# Reading side-chain changes in a minibinder for a Streptomyces ANTAR protein

The target is an ANTAR domain-containing protein from Streptomyces.

Target sequence: MHQSATAYGGQRLLTAAVSAGDAALVAEVLQLRAENDQLSKALSSRAVIDQARGMIMALAPCSSERAWGLLVDVSQHCNVKLRDVAAALVATARGEPLAEQMQRELRHALKRLNSR

Starting binder sequence: SRRERRERFALSLAELLLVVLDPDDGEELNDNDVENAARVIRRLARTLPPRLVRRFARGVLRRLDARRRRAGGTTPAVDAIDREARRALAAAQ

Computed backbone of the complex, before any changes:
Amino acid sequence: MHQSATAYGGQRLLTAAVSAGDAALVAEVLQLRAENDQLSKALSSRAVIDQARGMIMALAPCSSERAWGLLVDVSQHCNVKLRDVAAALVATARGEPLAEQMQRELRHALKRLNSR
Amino acid sequence: SRRERRERFALSLAELLLVVLDPDDGEELNDNDVENAARVIRRLARTLPPRLVRRFARGVLRRLDARRRRAGGTTPAVDAIDREARRALAAAQ
């Protein structure tokens, strides 16, 4: 936001004080934006993982904990972050195919889940 | 919207079913696979527009045909899922 001043001498003092206050406010805004971005990213990751967990629970009826374990299994065998496995599963709703390795590992993990 | 979320979930569930049914590495379908496939197919028929139901049902049938070709024959599990997919296809006409 801009600031306005009313007189020559008053303008310098108000500008200096407002400029110092503006710098502190800009730093706080940048910090809050960074924290907000971090929280939004974390919430987005949790949401997509929860959605993928629900998909597994509906496909091969199992507990939420077992569905979580399946996603971790696929993540470990593919060497892909858990969030990225979940995002790939959810993206199939948009017609995005699963990578061949992930398809194989998902199939194997589902078979292991059903045999237990 | 709640309806859009239900439809997206059903679409993803359908794609997962196709992954399970994909003919790969000679793993046979068991009774749990039949139960799960039947449940998913019936859910798709109730949730998705007829055009998408037909598309996924045909995708299921295509994979079952590929399994029969690789195995040189059929199995009761393959036949059971085939019947469910054909029922869904007919109902979506």
């Amino acid at each position: 936001m801009h600031q306005s001043a009313t007189a020559y001498g008053g303008q310098r003092l108000l500008t200096a004080a407002v400029s110092a206050g503006d710098a502190a406010l800009v730093a706080e805004v940048l910090q809050l934006r960074a924290e907000n971005d971090q929280l939004s990213k974390a919430l987005s990751s949790r949401a997509v993982i929860d959605q993928a967990r629900g998909m597994i629970m509906a496909l091969a009826p199992c507990s939420s904990e077992r569905a979580w374990g399946l996603l971790v299994d696929v993540s470990q065998h593919c060497n892909v972050k858990l969030r990225d496995v979940a995002a790939a599963l959810v993206a199939t709703a948009r017609g995005e195919p699963l990578a061949e390795q992930m398809q194989r590992e998902l199939r194997h993990a589902l078979k292991r889940l059903n045999s237990r | 919207s709640r309806r859009e979320r239900r439809e997206r979930f059903a679409l993803s569930l359908a794609e997962l079913l196709l992954v399970v049914l994909d003919p790969d590495d000679g793993e046979e379908l068991n009774d749990n696979d039949v139960e799960n496939a039947a449940r998913v197919i019936r859910r798709l028929a109730r949730t998705l527009p007829p055009r998408l139901v037909r598309r996924f049902a045909r995708g299921v049938l295509r994979r079952l045909d590929a399994r029969r070709r690789r195995a040189g024959g059929t199995t009761p599990a393959v036949d059971a899922i085939d019947r469910e997919a054909r029922r869904a296809l007919a109902a979506a006409q």

Every structure and outcome here comes from prediction rather than measurement.

## Round 1

What happens with phenylalanine in place of both Glu15 and Leu16? In the starting binder, our first baseline, these first-helix residues touch target Thr92 and the Met55/Leu59 pair, respectively.

Result: Predicted binding is far weaker, with no reliable bound structure. One ring may crowd the interface, but the changes cannot be judged separately.

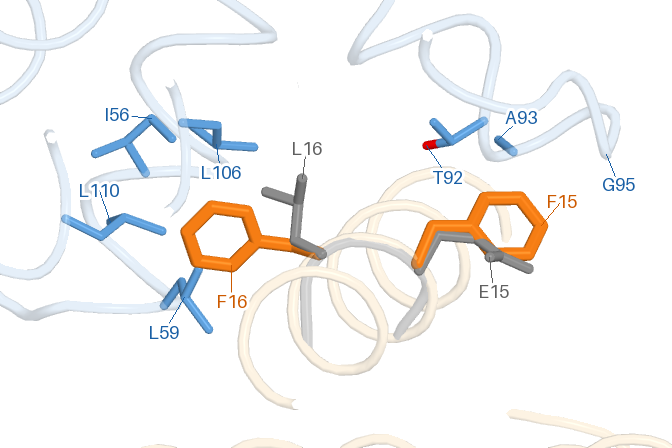
Phenylalanines 15 and 16 overlaid on the baseline pose near target Leu59 and Thr92, with old side chains gray, new ones orange and target residues blue. These views use one predicted model apiece and draw its polar contacts as dashes; some don't hold up in repeat predictions, and the text doesn't count them.

## Round 2

Binder Leu11 rests against target Ala93, while second-helix Arg39 touches target Pro61 and hydrogen-bonds to the backbone of Ala58 and Leu59. How do methionine in place of Leu11 and lysine in place of Arg39 fare?

Result: The variant scores far below the baseline and cannot be placed confidently. Preserving hydrophobicity and charge is apparently not enough.

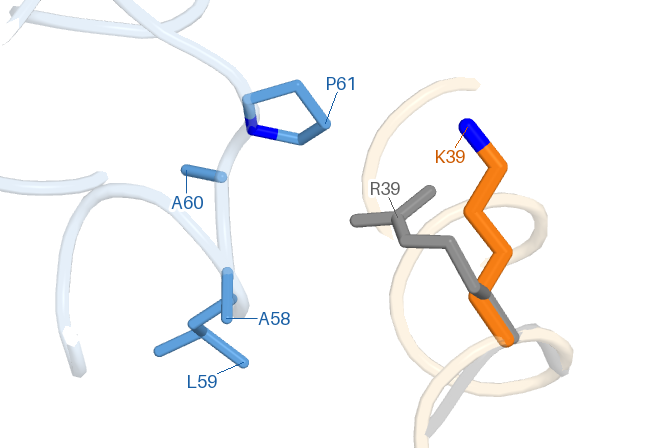
Lysine in place of Arg39, overlaid near target Ala58, Leu59 and Pro61.

## Round 3

In the binder's second helix, Asn36 grazes target Leu59, Ala60, Pro61 and Asn114, and Arg43 just reaches target Ala58. What about phenylalanine in place of Asn36 and tyrosine in place of Arg43?

Result: The pair is predicted to be strongly deleterious. No dependable pose emerges, though this edge may suit polar side chains better than rings.

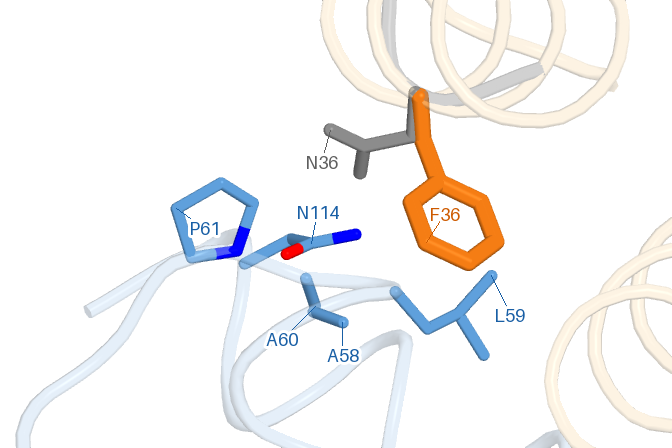
Phenylalanine in place of Asn36, overlaid near target Pro61 and Asn114.

## Round 4

What follows from tryptophan in place of Leu13 and glutamine in place of Glu27? The leucine lies against target Ala58 and Leu59; the glutamate, in the binder's loop, brushes target Lys111.

Result: By the model, binding is far less likely, and its geometry is uncertain. Tryptophan may be too large for the leucine's space.

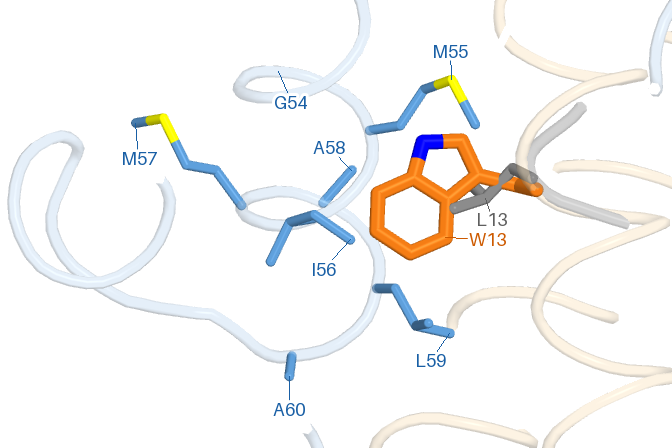
Tryptophan in place of Leu13, overlaid near target Ala58 and Leu59.

## Round 5

Binder Leu16 meets target Met55 and Leu59, and binder Glu27 skims target Lys111. How does the design respond to valine in place of Leu16 and asparagine in place of Glu27?

Result: It scores far below the baseline, without a trustworthy pose. Valine is shorter and less comfortable in helices, a possible cause, though the loop change may contribute.

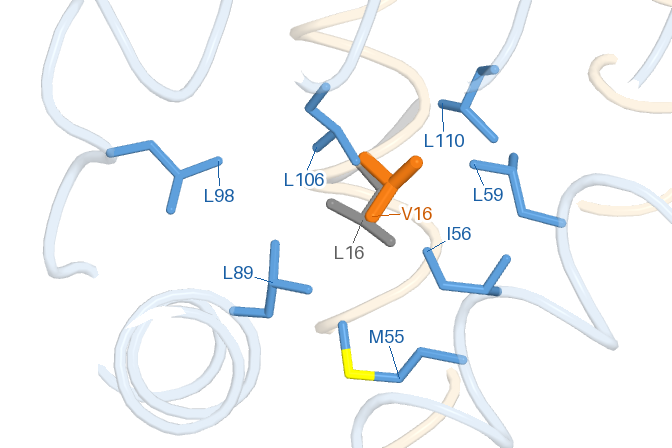
Valine in place of Leu16, overlaid near target Met55 and Leu59.

## Round 6

What about tyrosine in place of Arg39 and methionine in place of Val40? The arginine contacts target Ala58, Leu59 and Pro61, and the valine touches that same Leu59.

Result: The changes are predicted to weaken binding greatly. The binder has no settled placement, perhaps because the new shapes fit poorly around target Leu59.

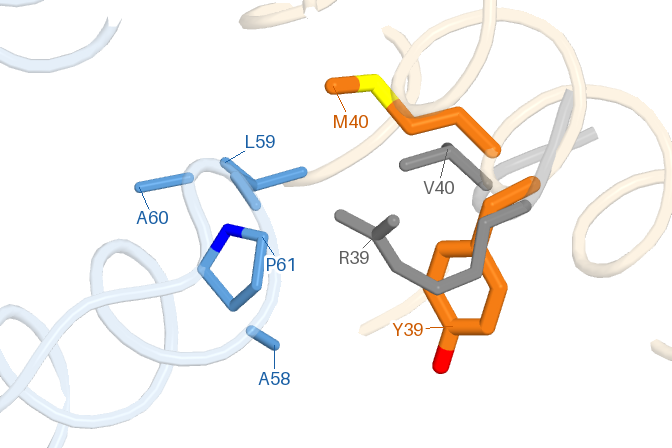
Tyrosine and methionine in place of Arg39 and Val40, near target Leu59 and Pro61.

## Round 7

Binder Glu27 makes only glancing contact with target Lys111. What does methionine in place of Glu27 do alone?

Result: Predicted binding is weaker. Methionine lies against target His108 and Lys111, while binder Arg39 loses its hydrogen bond to target Ala58. The added packing may not repay the loss of negative charge beside a lysine.

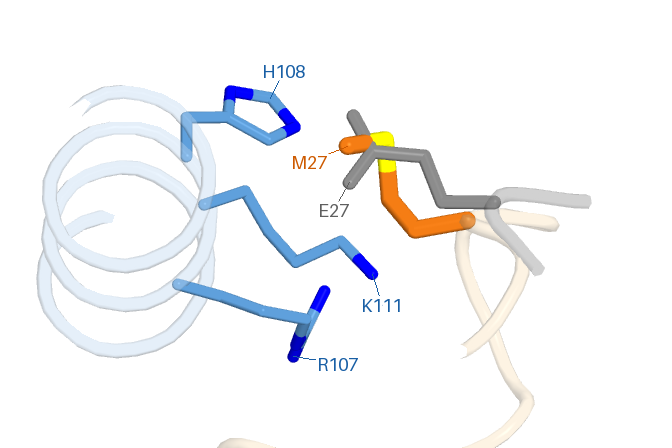
Methionine in place of Glu27, near target His108 and Lys111.

## Round 8

How do tyrosine in place of Leu16 and glutamine in place of Asp22 fare? The leucine sits on target Met55 and Leu59, the loop aspartate against target Arg107.

Result: The variant falls far below the baseline, with no convincing complex. Crowding a hydrophobic patch and removing charge near an arginine are both plausible costs.

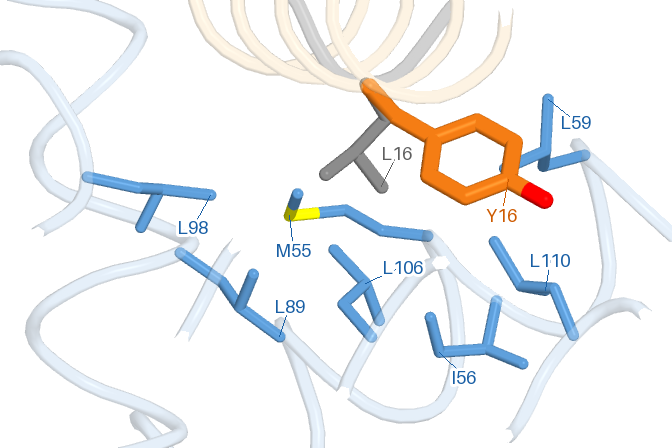
Tyrosine in place of Leu16, overlaid near target Met55 and Leu59.

## Round 9

Binder Glu15 touches target Thr92, and binder Val20 lightly meets target Leu59, Arg107 and Leu110. What comes of lysine in place of Glu15 and alanine in place of Val20?

Result: Predicted binding is much weaker. Without a reliable pose, contacts cannot tell us whether the charge reversal or the smaller side chain matters more.

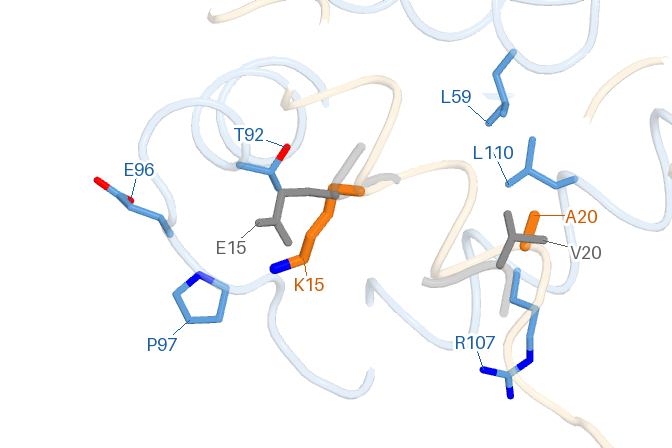
Lysine and alanine in place of Glu15 and Val20, near target Thr92 and Leu110.

## Round 10

What about valine in place of Phe9 and leucine in place of Glu15? The first-helix ring covers target Gly54, Met55 and Ala58, while the glutamate meets target Thr92.

Result: The combination is predicted to be highly deleterious, leaving the pose unresolved. Valine probably cannot cover the surface that small glycine and alanine leave open.

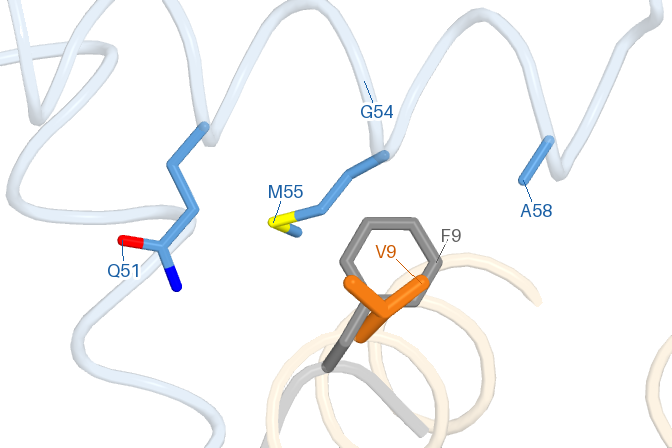
Valine in place of Phe9, overlaid near target Gly54, Met55 and Ala58.

## Round 11

Binder Glu15 still rests on target Thr92. What happens with tyrosine in place of Glu15?

Result: Predicted binding is far stronger, and this variant becomes the baseline. Tyrosine keeps the Thr92 contact, reaches target Pro97 and Leu98, and hydrogen-bonds to target Gln103 and the Leu98 backbone. A ring with a polar tip seems well matched to this mixed surface.

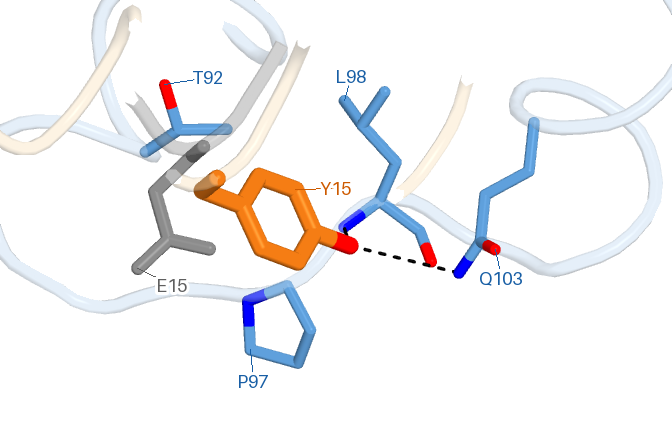
Tyrosine in place of Glu15, near target Thr92, Pro97, Leu98 and Gln103.

## Round 12

How do glutamine in place of Tyr15 and alanine in place of Leu17 compare? The tyrosine engages target Thr92, Pro97, Leu98 and Gln103; the leucine hardly reaches target Leu59.

Result: The pair scores far below the baseline. Gln15 retains only target Thr92, Ala17 still grazes target Leu59, and binder Asp22 loses a salt bridge to target Arg107. Given round 11, removing tyrosine is the likely main cost.

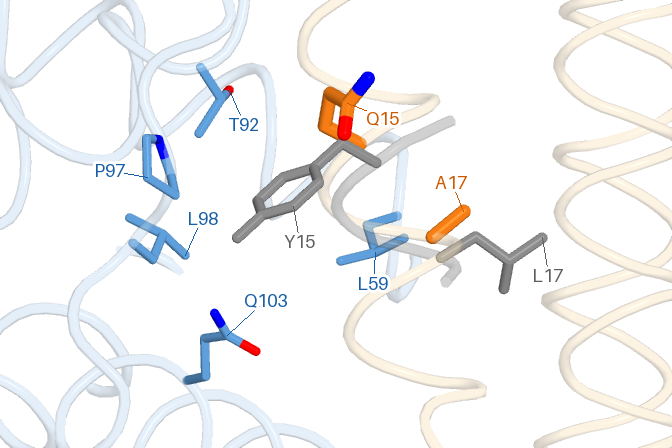
Glutamine and alanine in place of Tyr15 and Leu17, near target Thr92 and Leu59.

## Round 13

Binder Ser12 hydrogen-bonds to target Thr92, and binder Leu17 brushes target Leu59. What follows from asparagine in place of Ser12 and tryptophan in place of Leu17?

Result: The model finds binding much less likely and offers no firm pose. Either larger side chain could keep the first helix from seating closely.

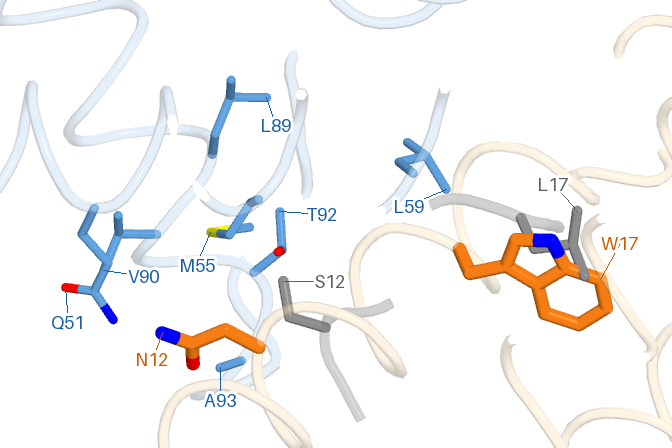
Asparagine and tryptophan in place of Ser12 and Leu17, near target Thr92 and Leu59.

## Round 14

What about glycine in place of Ser12 and isoleucine in place of Val19? The serine hydrogen-bonds to target Thr92; the valine touches target Gln103 and bonds through its backbone to target Arg107.

Result: Together they are predicted to weaken binding. Gly12 only skims target Met55, Thr92 and Ala93, and Ile19 leans on target Arg107. Binder Leu13 and Val20 gain contacts with target Met55 and Leu110, respectively, but lost hydrogen bonds or glycine's flexibility may outweigh these.

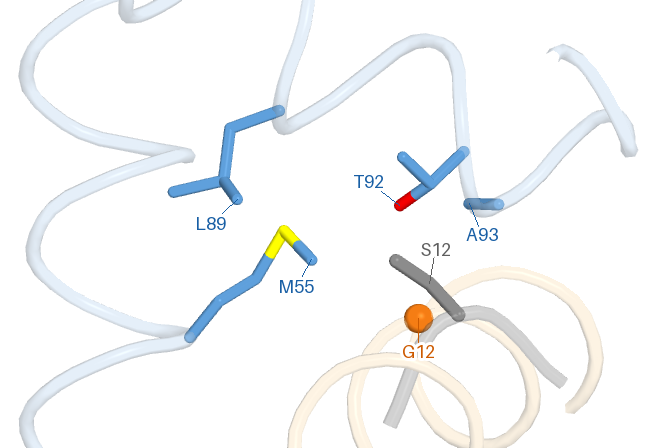
Glycine in place of Ser12, near target Met55, Thr92 and Ala93.

## Round 15

Binder Asp22 forms a salt bridge with target Arg107. Second-helix Asp33 forms one with target Lys111 and hydrogen-bonds to target Asn114. What does glutamate in place of both aspartates do?

Result: The variant scores above the baseline and replaces it. Glu22 now packs against Arg107 without the bridge, while Glu33 keeps its bridge and lies along Lys111 and Asn114. Binder Glu27 also pairs with target Lys111. Longer reach with unchanged charge may help, though neither change is isolated.

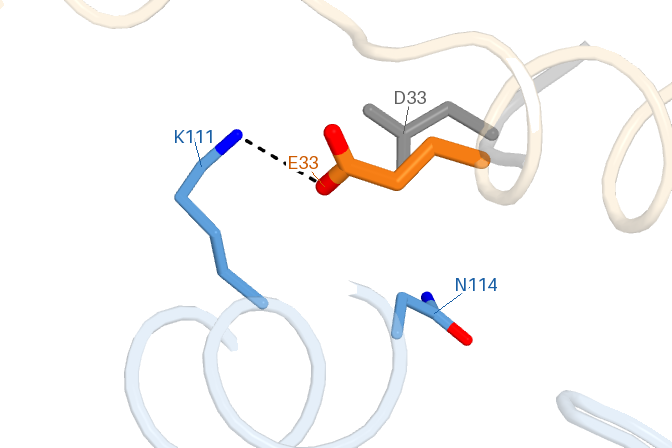
Glutamate in place of Asp33, near target Lys111 and Asn114.

## Round 16

How do valine in place of Phe9 and tryptophan in place of Val19 fare? Phe9 covers target Gly54, Met55 and Ala58; Val19 contacts target Gln103 and Arg107.

Result: Predicted binding is far weaker, with no credible placement. The echo of round 10 suggests Phe9 matters, but tryptophan's bulk could also be responsible.

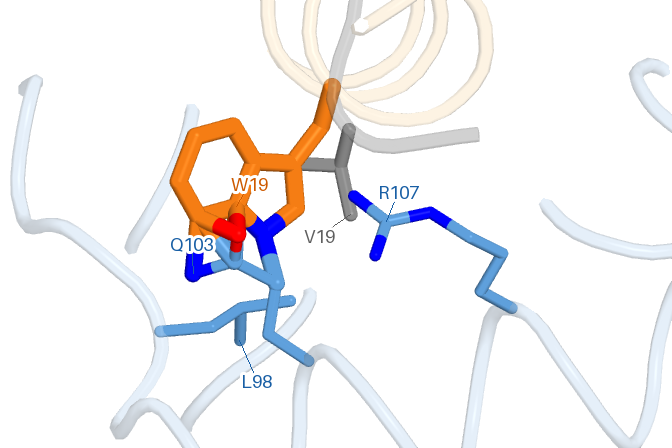
Tryptophan in place of Val19, overlaid near target Gln103 and Arg107.

## Round 17

In the binder's second helix, Asn32 touches target Asn114 and hydrogen-bonds to its backbone, while Leu44 has no consistent target partner. What comes of arginine in place of Asn32 and valine in place of Leu44?

Result: The pair is predicted to be beneficial, and both changes join the baseline. Arg32 still touches Asn114 but lacks the hydrogen bond and approaches the target's similarly charged Arg66. Binder Glu27 loses its salt bridge, and binder Arg39 its bond to target Leu59. These contacts do not explain the gain.

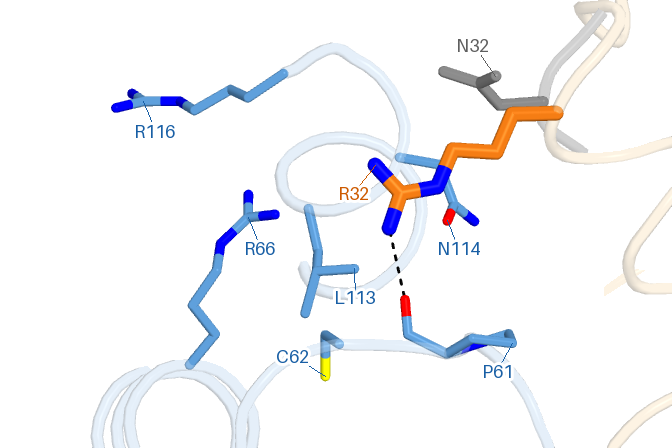
Arginine in place of Asn32, near target Arg66 and Asn114.

## Round 18

Binder Val19 touches target Gln103, with its backbone hydrogen-bonded to target Arg107. What does isoleucine in place of Val19 do alone?

Result: The change is predicted to be neutral and is not kept. Both contacts persist; binder Arg8 gains contact with target Ala93, while Tyr15 stops packing against target Leu98. This hints that glycine caused the loss in round 14, although the baseline differs.

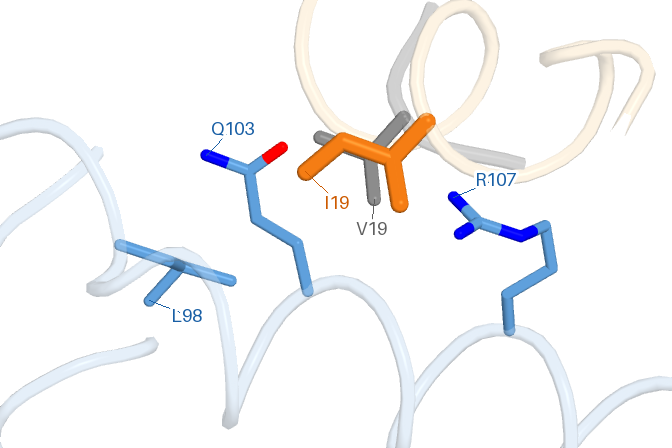
Isoleucine in place of Val19, near target Leu98, Gln103 and Arg107.

## What the target wants from a binder

The best design scores far above the start and carries Tyr15, Glu22, Arg32, Glu33 and Val44.

Final binder sequence: SRRERRERFALSLAYLLLVVLEPDDGEELNDREVENAARVIRRVARTLPPRLVRRFARGVLRRLDARRRRAGGTTPAVDAIDREARRALAAAQ

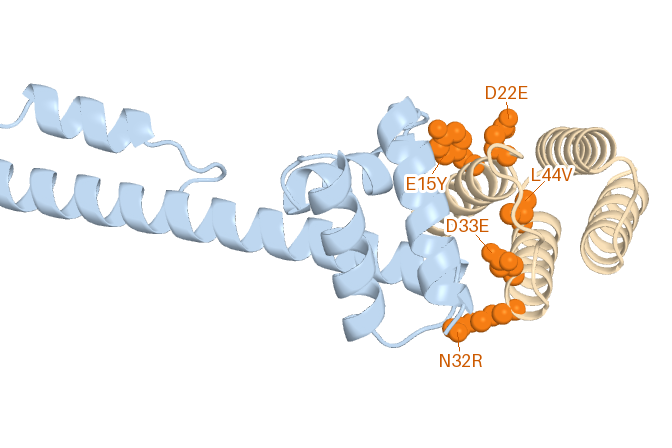
The final complex, with the target pale blue, the binder pale orange and side chains differing from the start as orange spheres.

The predictions most clearly favor tyrosine at binder position 15, combining packing and hydrogen bonds around target Leu98 and Gln103. They also favor keeping hydrophobic Phe9, Leu13, Leu16 and Val40 over the target's Gly54 to Leu59 stretch, and small, polar Ser12 beside target Thr92, though this evidence comes from paired changes. Position 19 accepts valine or isoleucine.

Facing target Arg107 and Lys111, the predictions favor acidic side chains, with glutamate at binder positions 22, 27 and 33. Arg32 and Val44 are supported only as a pair.

The variants to avoid, by the model, include those that enlarge Ser12, Leu13 or Leu16, shrink Phe9, Ser12 or Leu16, replace Arg39, or trade Glu27's charge for hydrophobic contact.